Target, a recombinase from Bacillota (possibly a single domain of it): MFYKAFVEAYNAVVEKNEHFRTKWKEELESDDVLIKVTAKRFIGIFKDATIIEEFDVVLFFKVVEKIIALNEGFLIVSLLDGTEIEIE

Starting binder, a nanobody (VHH), numbered sequentially along the chain: EVQLVESGGGLVEAGGSLRLSCVASGLIFSKHSMAWFRQVPGQEREFVSHIDNFDGSTYYADSVKGRFTISRDNAKNAMYLQMNELKPDDTAVYYCAATSVILNHIDKPVLYSFWGQGTQVTVSS

Folding the sequences together gives this model.
């Protein structure tokens, strides 16, 4: 569950690359240093990224803030850039 | 404070039309997907329609396809539901809902973070 949730969230970002590239490029103009630095890091991480099939603990700690469990068995992966993705 | 305020409900004869509006404040509207749900007393909330914030793709429950049209106007922080060919079975309280979560399941109430108070739609036969 934990491993699969990360893999799915990571791959969702890879598959929506145009959306996220636009988001992070806009955030580079933020007055908030943390937002700007995080955007720069995420651009770098996902620039040449392809989907993954297995859990990668180093990537996990680079991108994931927390995983939230909701009622009815739904999971939300919250990334360090503020992105939230429903899993499963 | 996030607020979603529905309007446009009322009493209408079967076959008639209504247009619902939902005006949002306290959130960045363009970063939120929006949906309509409806509820009859004693039953769970039922998915009606969804409009995403990426490309404006729209989705409908089978029971309303072809009769209802969802739309959004980001400049006005508003979402709309045009309801045509109304039937008695469409009688319910209609709720506006919003989320910034990227969804795989658009029809699950638990996945929406913000809700309006609801507007009553009553369709008489």
């Amino acid at each position: 569950m934990f491993y699969k949730a990360f893999v799915e969230a990571y791959n969702a970002v890879v598959e929506k690359n145009e959306h996220f590239r636009t988001k992070w490029k806009e955030e580079l103009e933020s007055d908030d240093v943390l937002i700007k630095v995080t955007a720069k890091r995420f651009i770098g991480i996902f620039k040449d990224a392809t989907i993954i099939e297995e859990f990668d603990v180093v990537l996990f700690f680079k991108v994931v803030e927390k995983i939230i469990a909701l009622n009815e068995g739904f999971l939300i992966v919250s990334l360090l850039d503020g992105t939230e993705i429903e899993i499963e | 404070e996030v607020q979603l305020v529905e309007s446009g409900g009322g009493l209408v004869e079967a076959g008639g039309s209504l247009r619902l509006s939902c005006v949002a404040s306290g959130l960045i509207f363009s970063k939120h997907s929006m949906a309509w749900f409806r509820q009859v007393p004693g039953q769970e909330r039922e998915f009606v329609s969804h409009i995403d914030n990426f490309d404006g793709s729209t989705y409908y429950a089978d029971s309303v396809k072809g009769r209802f049209t969802i739309s959004r106007d980001n400049a006005k922080n508003a979402m709309y539901l045009q309801m045509n060919e109304l039937k008695p079975d469409d009688t319910a309280v209609y709720y506006c809902a919003a989320t910034s979560v990227i969804l795989n399941h658009i029809d699950k109430p638990v996945l929406y973070s913000f809700w309006g108070q609801g507007t009553q739609v009553t369709v008489s036969s």

All structures here, and every gain, loss or neutral effect on binding, are computed rather than measured.

## Variant 1: Leu103Val

Binder Leu103, in CDR3, only grazes target Glu86. The Leu103Val variant is predicted to engage the target less strongly than the starting design, which remains the current lead. Valine grazes the same residue, so the contacts do not explain the loss.

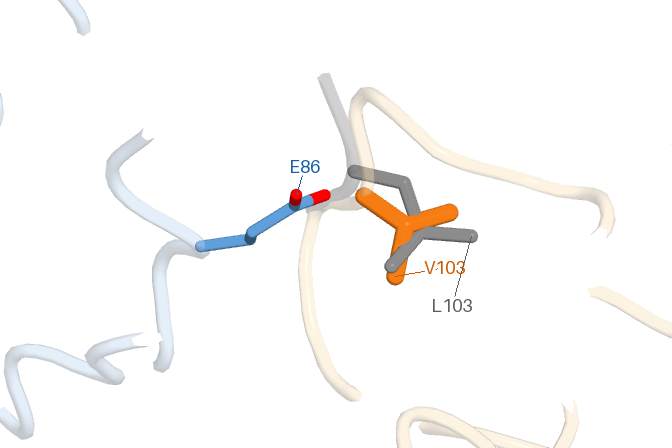
Leu103Val beside target Glu86, with the old side chain in gray, the new one in orange and the target in blue. Only one of the repeated predictions is pictured each time, with dashes for its possible hydrogen bonds; the discussion ignores those that don't recur across predictions.

## Variant 2: Val101Leu and Leu111Val

In CDR3, Val101 lies against target Ile76, Glu84, Ile85 and Glu86, and Leu111 against target Phe74 and Glu86. The predicted effect of the two replacements is detrimental.

Leu101 loses Ile85 and Glu86, while Val111 keeps its position's partners. New contacts from binder Leu103, His105 and Val110 evidently do not compensate. Either replacement could be responsible.

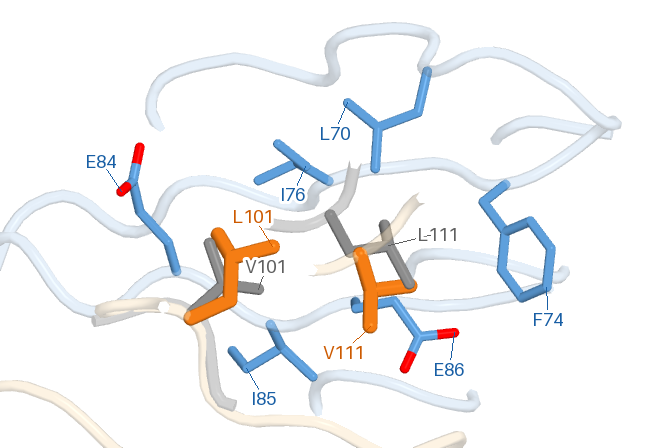
Val101Leu and Leu111Val with target Leu70, Phe74, Ile76 and Glu84 to Glu86.

## Variant 3: Lys31Arg

Lys31, in CDR1, has no steady contact with the target. The computed outcome of Lys31Arg is a gain in binding, and this variant becomes the current lead.

Arg31 rests against target His19 and Lys23 and forms salt bridges with Glu26 and Glu27. Its long reach and broad guanidinium group probably suit these helical glutamates well enough to offset the like charge of Lys23. Elsewhere, binder Phe54 gains target Lys16, and Val101 loses target Ile76.

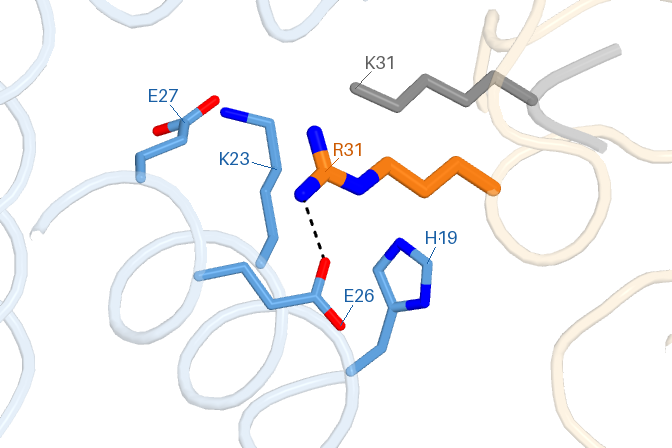
Lys31Arg with target His19, Lys23, Glu26 and Glu27.

## Variant 4: Val101Ala and His105Arg

Binder Val101 touches target Glu84, Ile85 and Glu86. His105, also in CDR3, lies against target Phe74 and Glu86 and hydrogen-bonds to Glu86 through both backbone and side chain. The predicted binding outlook for the pair is strongly negative.

Ala101 retains only Glu84. Arg105 keeps Phe74 and the backbone bond, but trades side-chain contact with Glu86 for a salt bridge to target Glu88. The weaker hold on Glu86 may matter, though the replacements are not separated here.

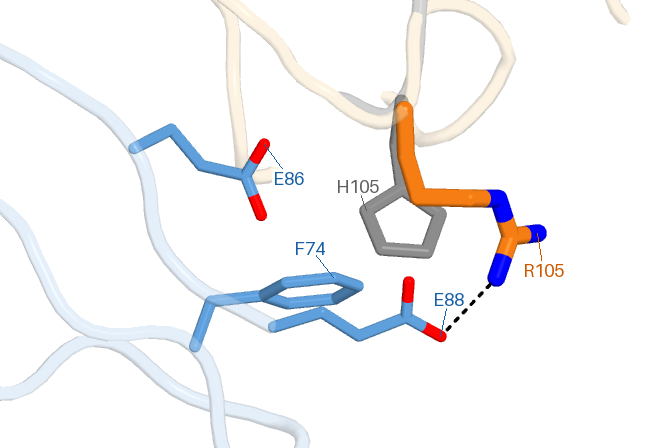
His105Arg with target Phe74, Glu86 and Glu88.

## Variant 5: Arg31Thr

Binder Arg31 touches target His19 and Lys23 and pairs with Glu26 and Glu27. The threonine variant is predicted to bind less strongly than the current lead. Thr31 makes no steady contact, presumably being too short to reach the glutamates and lacking the charge to attract them.

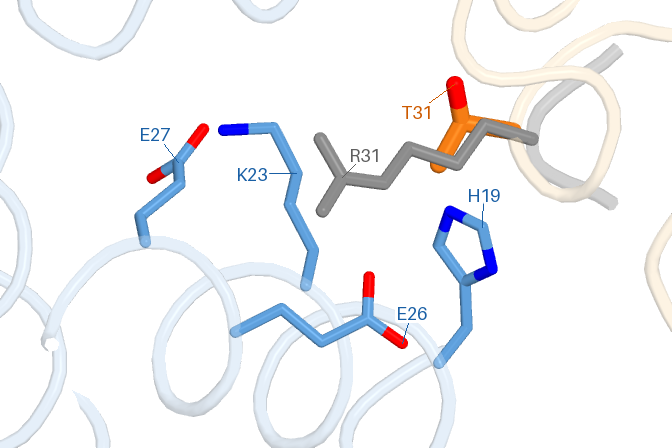
Arg31Thr with target His19, Lys23, Glu26 and Glu27.

## Variant 6: Asn53Val

Asn53, in CDR2, only brushes target His19. The modelled effect of Asn53Val on binding is favorable, so it joins Arg31 in the current lead.

Val53 settles against His19, while binder Phe54 gains target Phe20 and binder Ile102 gains target Ala12. A compact nonpolar side chain likely covers the histidine ring better than an amide, and may help seat its neighbors.

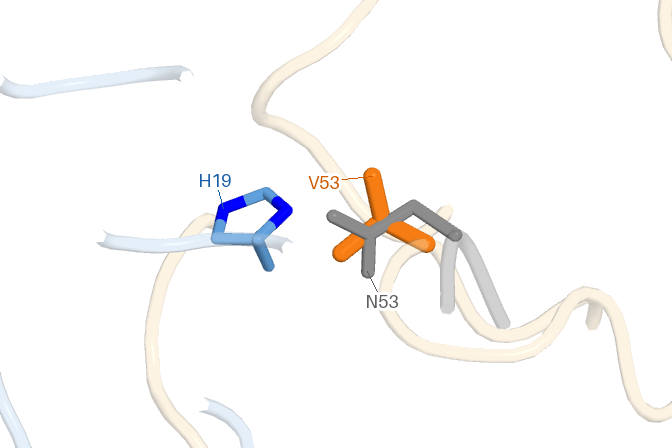
Asn53Val beside target His19.

## Variant 7: Ile102Tyr and Leu111Lys

Ile102, in CDR3, nestles among target Ala12, Lys16, Phe20 and Ile85, with backbone-to-backbone hydrogen bonds to Glu84 and Glu86. Binder Leu111 touches target Phe74 and Glu86. The predicted outcome is a large loss of binding.

Tyr102 keeps the backbone bonds but leaves Ala12 and Lys16 for Thr83 and His19, hydrogen-bonding to the latter. Lys111 adds a salt bridge to Glu86. However, binder Lys108 and Val110 lose Phe74, and binder Asn104 loses its bond to target Glu8. The new polar contacts appear not to repay the disturbed packing, whichever replacement causes it.

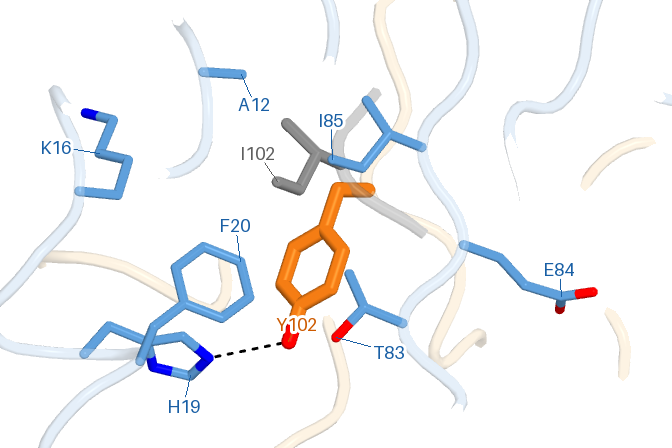
Ile102Tyr with target Ala12, Lys16, His19, Phe20 and Thr83 to Ile85.

## Variant 8: Asn104His

Asn104, in CDR3, hydrogen-bonds to target Glu8 and Glu86 and touches Glu88. The computed binding outlook for Asn104His is neutral, and the current lead keeps asparagine.

His104 gives up Glu8 and the bond to the Glu86 backbone. It keeps its own backbone bond to Glu86, leans on that residue and hydrogen-bonds to Glu88. The exchange seems roughly even.

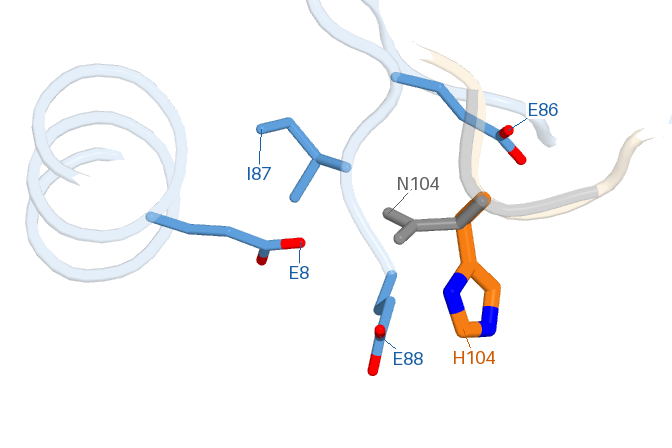
Asn104His with target Glu8, Glu86, Ile87 and Glu88.

## Variant 9: Leu111Gly

Binder Leu111 lies against target Phe74 and Glu86. The glycine variant is predicted to engage the target far less strongly than the current lead.

Gly111 has no steady contact, and binder Val101 and Asn104 lose target Glu86 and Glu8, respectively. Removing the side chain probably uncovers part of Phe74 and loosens CDR3.

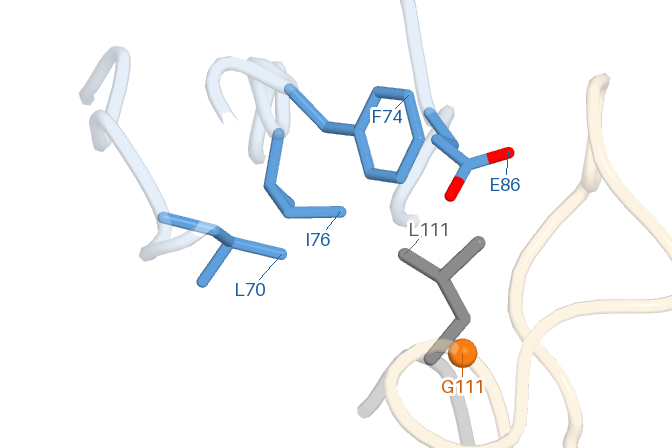
Leu111Gly with target Leu70, Phe74, Ile76 and Glu86.

## Variant 10: Phe54Val and Ile102Glu

Phe54, in CDR2, spans target Lys16, His19 and Phe20, while binder Ile102 contacts target Ala12, Lys16, Phe20 and Ile85. The modelled effect of these replacements is strongly detrimental.

Val54 reaches only His19. Glu102 keeps the backbone bonds and forms a salt bridge with Lys16, but loses Ala12. Both the reduced aromatic cover and a charge beside Phe20 and Ile85 could be costly, and their shares are unknown.

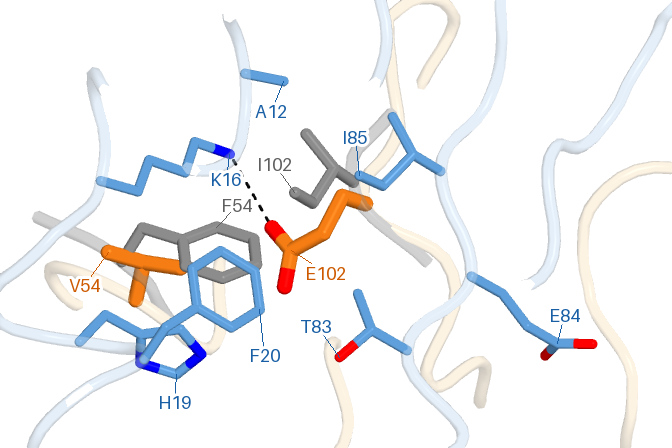
Phe54Val and Ile102Glu with target Ala12, Lys16, His19, Phe20 and Thr83 to Ile85.

## Variant 11: Ser30Asn and Ser100Asn

Ser30, in CDR1, skims target His19, and Ser100, in CDR3, skims target Glu84. The computed outcome is a loss of binding. Both asparagines remain marginal, with Asn100 also brushing target Gly82, so the contacts offer no clear reason.

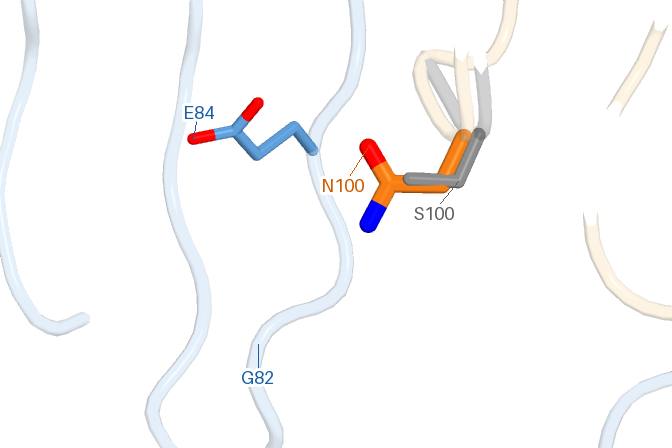
Ser100Asn with target Gly82 and Glu84.

## Variant 12: Arg31Thr

This replacement is now made alongside Val53, where binder Arg31 touches target Lys23 and pairs with Glu26 and Glu27. The predicted binding outlook is strongly negative.

Thr31 merely grazes target His19, and the salt bridges vanish. Binder Val53 also loses His19, and Phe54 loses target Phe20. Arg31 may help hold CDR2 against the helix, which could explain the larger cost in this setting.

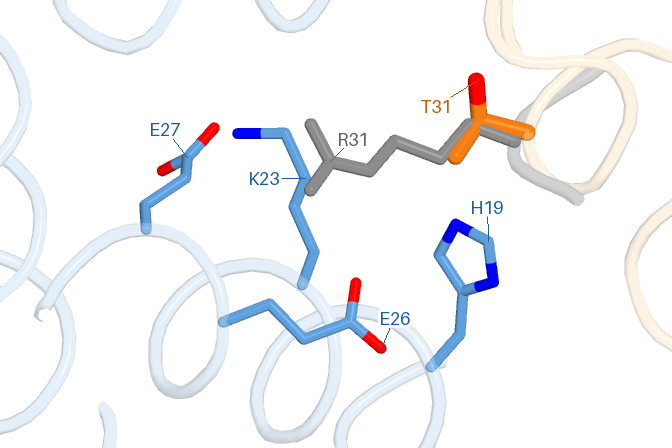
Arg31Thr with target His19, Lys23, Glu26 and Glu27.

## Variant 13: Val101Ala and Val110Leu

In CDR3, Val101 touches target Glu84, Ile85 and Glu86, and Val110 touches target Leu70 and Phe74. The double variant is predicted to bind more strongly than the current lead and takes its place, carrying both replacements forward.

Ala101 again retains only Glu84, while the longer Leu110 keeps its partners and adds target Asn71. Fuller coverage of this patch is a plausible benefit, but neither replacement is tested alone. Because alanine is tolerated here, Arg105 looks the likelier liability in variant 4.

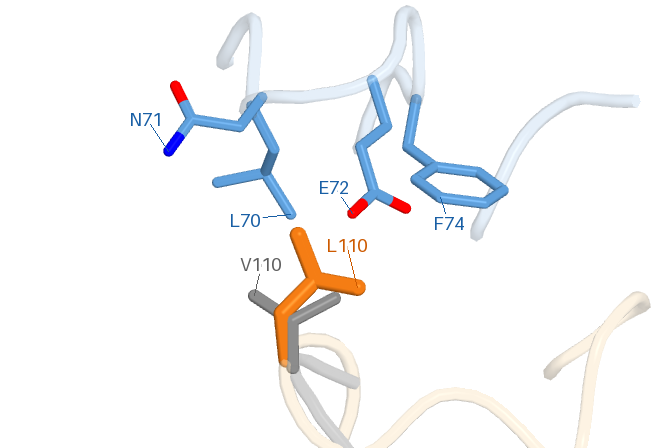
Val110Leu with target Leu70, Asn71, Glu72 and Phe74.

## Variant 14: Ile102Pro

Binder Ile102 sits among target Ala12, Lys16, Phe20 and Ile85 and pairs its backbone with Glu84 and Glu86. The predicted effect of proline is strongly detrimental.

The complex cannot be modelled with confidence, so the new contacts are unknown. Proline lacks a backbone NH and restricts chain geometry, which would be expected to disrupt pairing with the target strand.

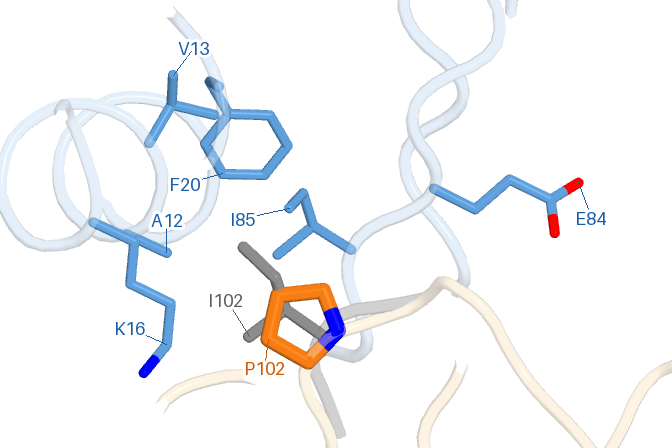
Ile102Pro with target Ala12, Val13, Lys16, Phe20, Glu84 and Ile85.

## Variant 15: Asn104Asp

Binder Asn104 hydrogen-bonds to target Glu8 and Glu86 and rests against Glu88. The modelled outcome of Asn104Asp is a large loss of binding.

Asp104 keeps only its backbone bond to Glu86. Though similar in shape to asparagine, it cannot donate side-chain hydrogen bonds and is probably repelled by the surrounding glutamates. Histidine, which can donate, is tolerated here.

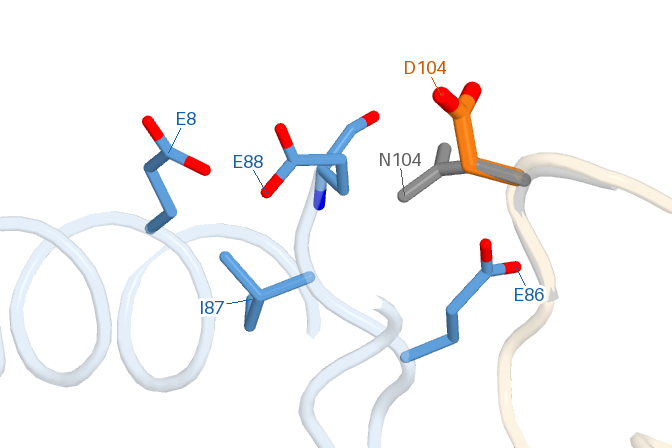
Asn104Asp with target Glu8, Glu86, Ile87 and Glu88.

## Variant 16: Leu111Met

Binder Leu111 contacts target Phe74 and Glu86. The computed binding outlook for Leu111Met is negative.

Met111 keeps both partners, but binder Asn104 loses its bond to target Glu8 and Leu110 loses target Asn71. Leucine's particular shape may brace CDR3 better than flexible methionine does.

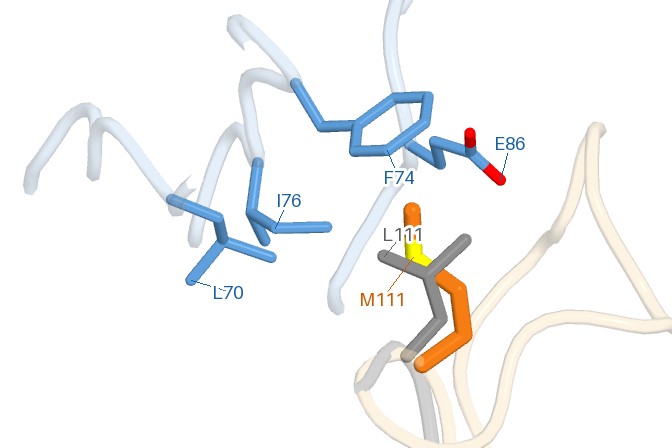
Leu111Met with target Leu70, Phe74, Ile76 and Glu86.

## Variant 17: Arg31Lys

Binder Arg31 lies along target Lys23 and forms salt bridges with Glu26 and Glu27. The lysine variant is predicted to engage the target far less strongly than the current lead.

Lys31 pairs with Glu26 but loses Glu27 and Lys23. Positive charge alone seems insufficient, probably because spanning both glutamates takes the broader guanidinium group.

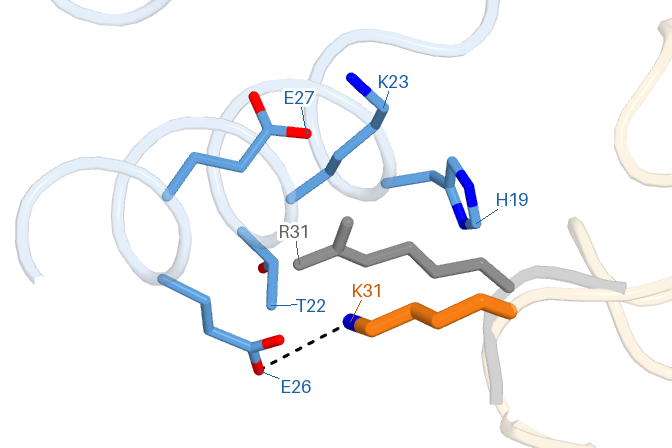
Arg31Lys with target His19, Thr22, Lys23, Glu26 and Glu27.

## The final design and what the target wants

The best design overall is variant 13, carrying Lys31Arg, Asn53Val, Val101Ala and Val110Leu. It is predicted to bind far better than the starting design, and its interface is modelled with confidence.

Final sequence: EVQLVESGGGLVEAGGSLRLSCVASGLIFSRHSMAWFRQVPGQEREFVSHIDVFDGSTYYADSVKGRFTISRDNAKNAMYLQMNELKPDDTAVYYCAATSAILNHIDKPLLYSFWGQGTQVTVSS

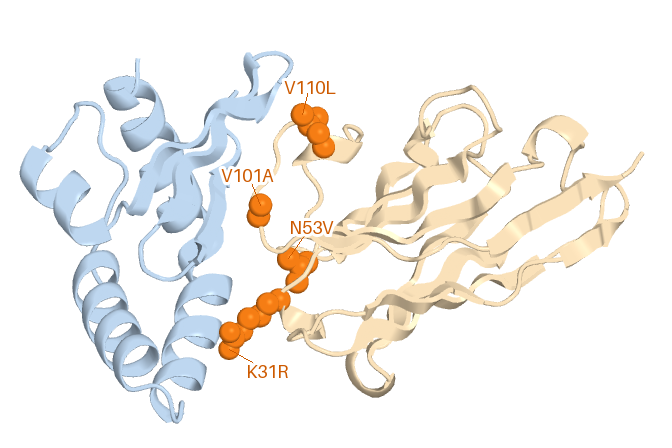
The final complex, with the target in pale blue, the binder in pale orange and side chains that differ from the start as orange spheres.

Along the target helix, the predictions favor binder Arg31 to bridge Glu26 and Glu27, and a compact nonpolar Val53 against His19. They also support keeping aromatic Phe54 over Lys16, His19 and Phe20, although it is only replaced as part of a pair.

At the target's Glu84 to Glu86 strand, they favor a CDR3 backbone free to hydrogen-bond, with hydrophobic Ile102 tucked beside Phe20 and Ile85. Binder position 104 suits a hydrogen-bond donor, asparagine or histidine, and His105 appears worth keeping against Glu86. Around target Phe74, the preferred binder residues are Leu111 and Leu110, the latter together with Ala101.

The predictions disfavor lysine or threonine at binder position 31, proline at 102, aspartate at 104, and glycine or methionine at 111. Even the lightly touching Leu103 is better left than changed to valine. Variants that gain a salt bridge at 102, 105 or 111 all fare much worse, though each carries a second replacement, so new charge pairs appear not to make up for lost packing and hydrogen bonds.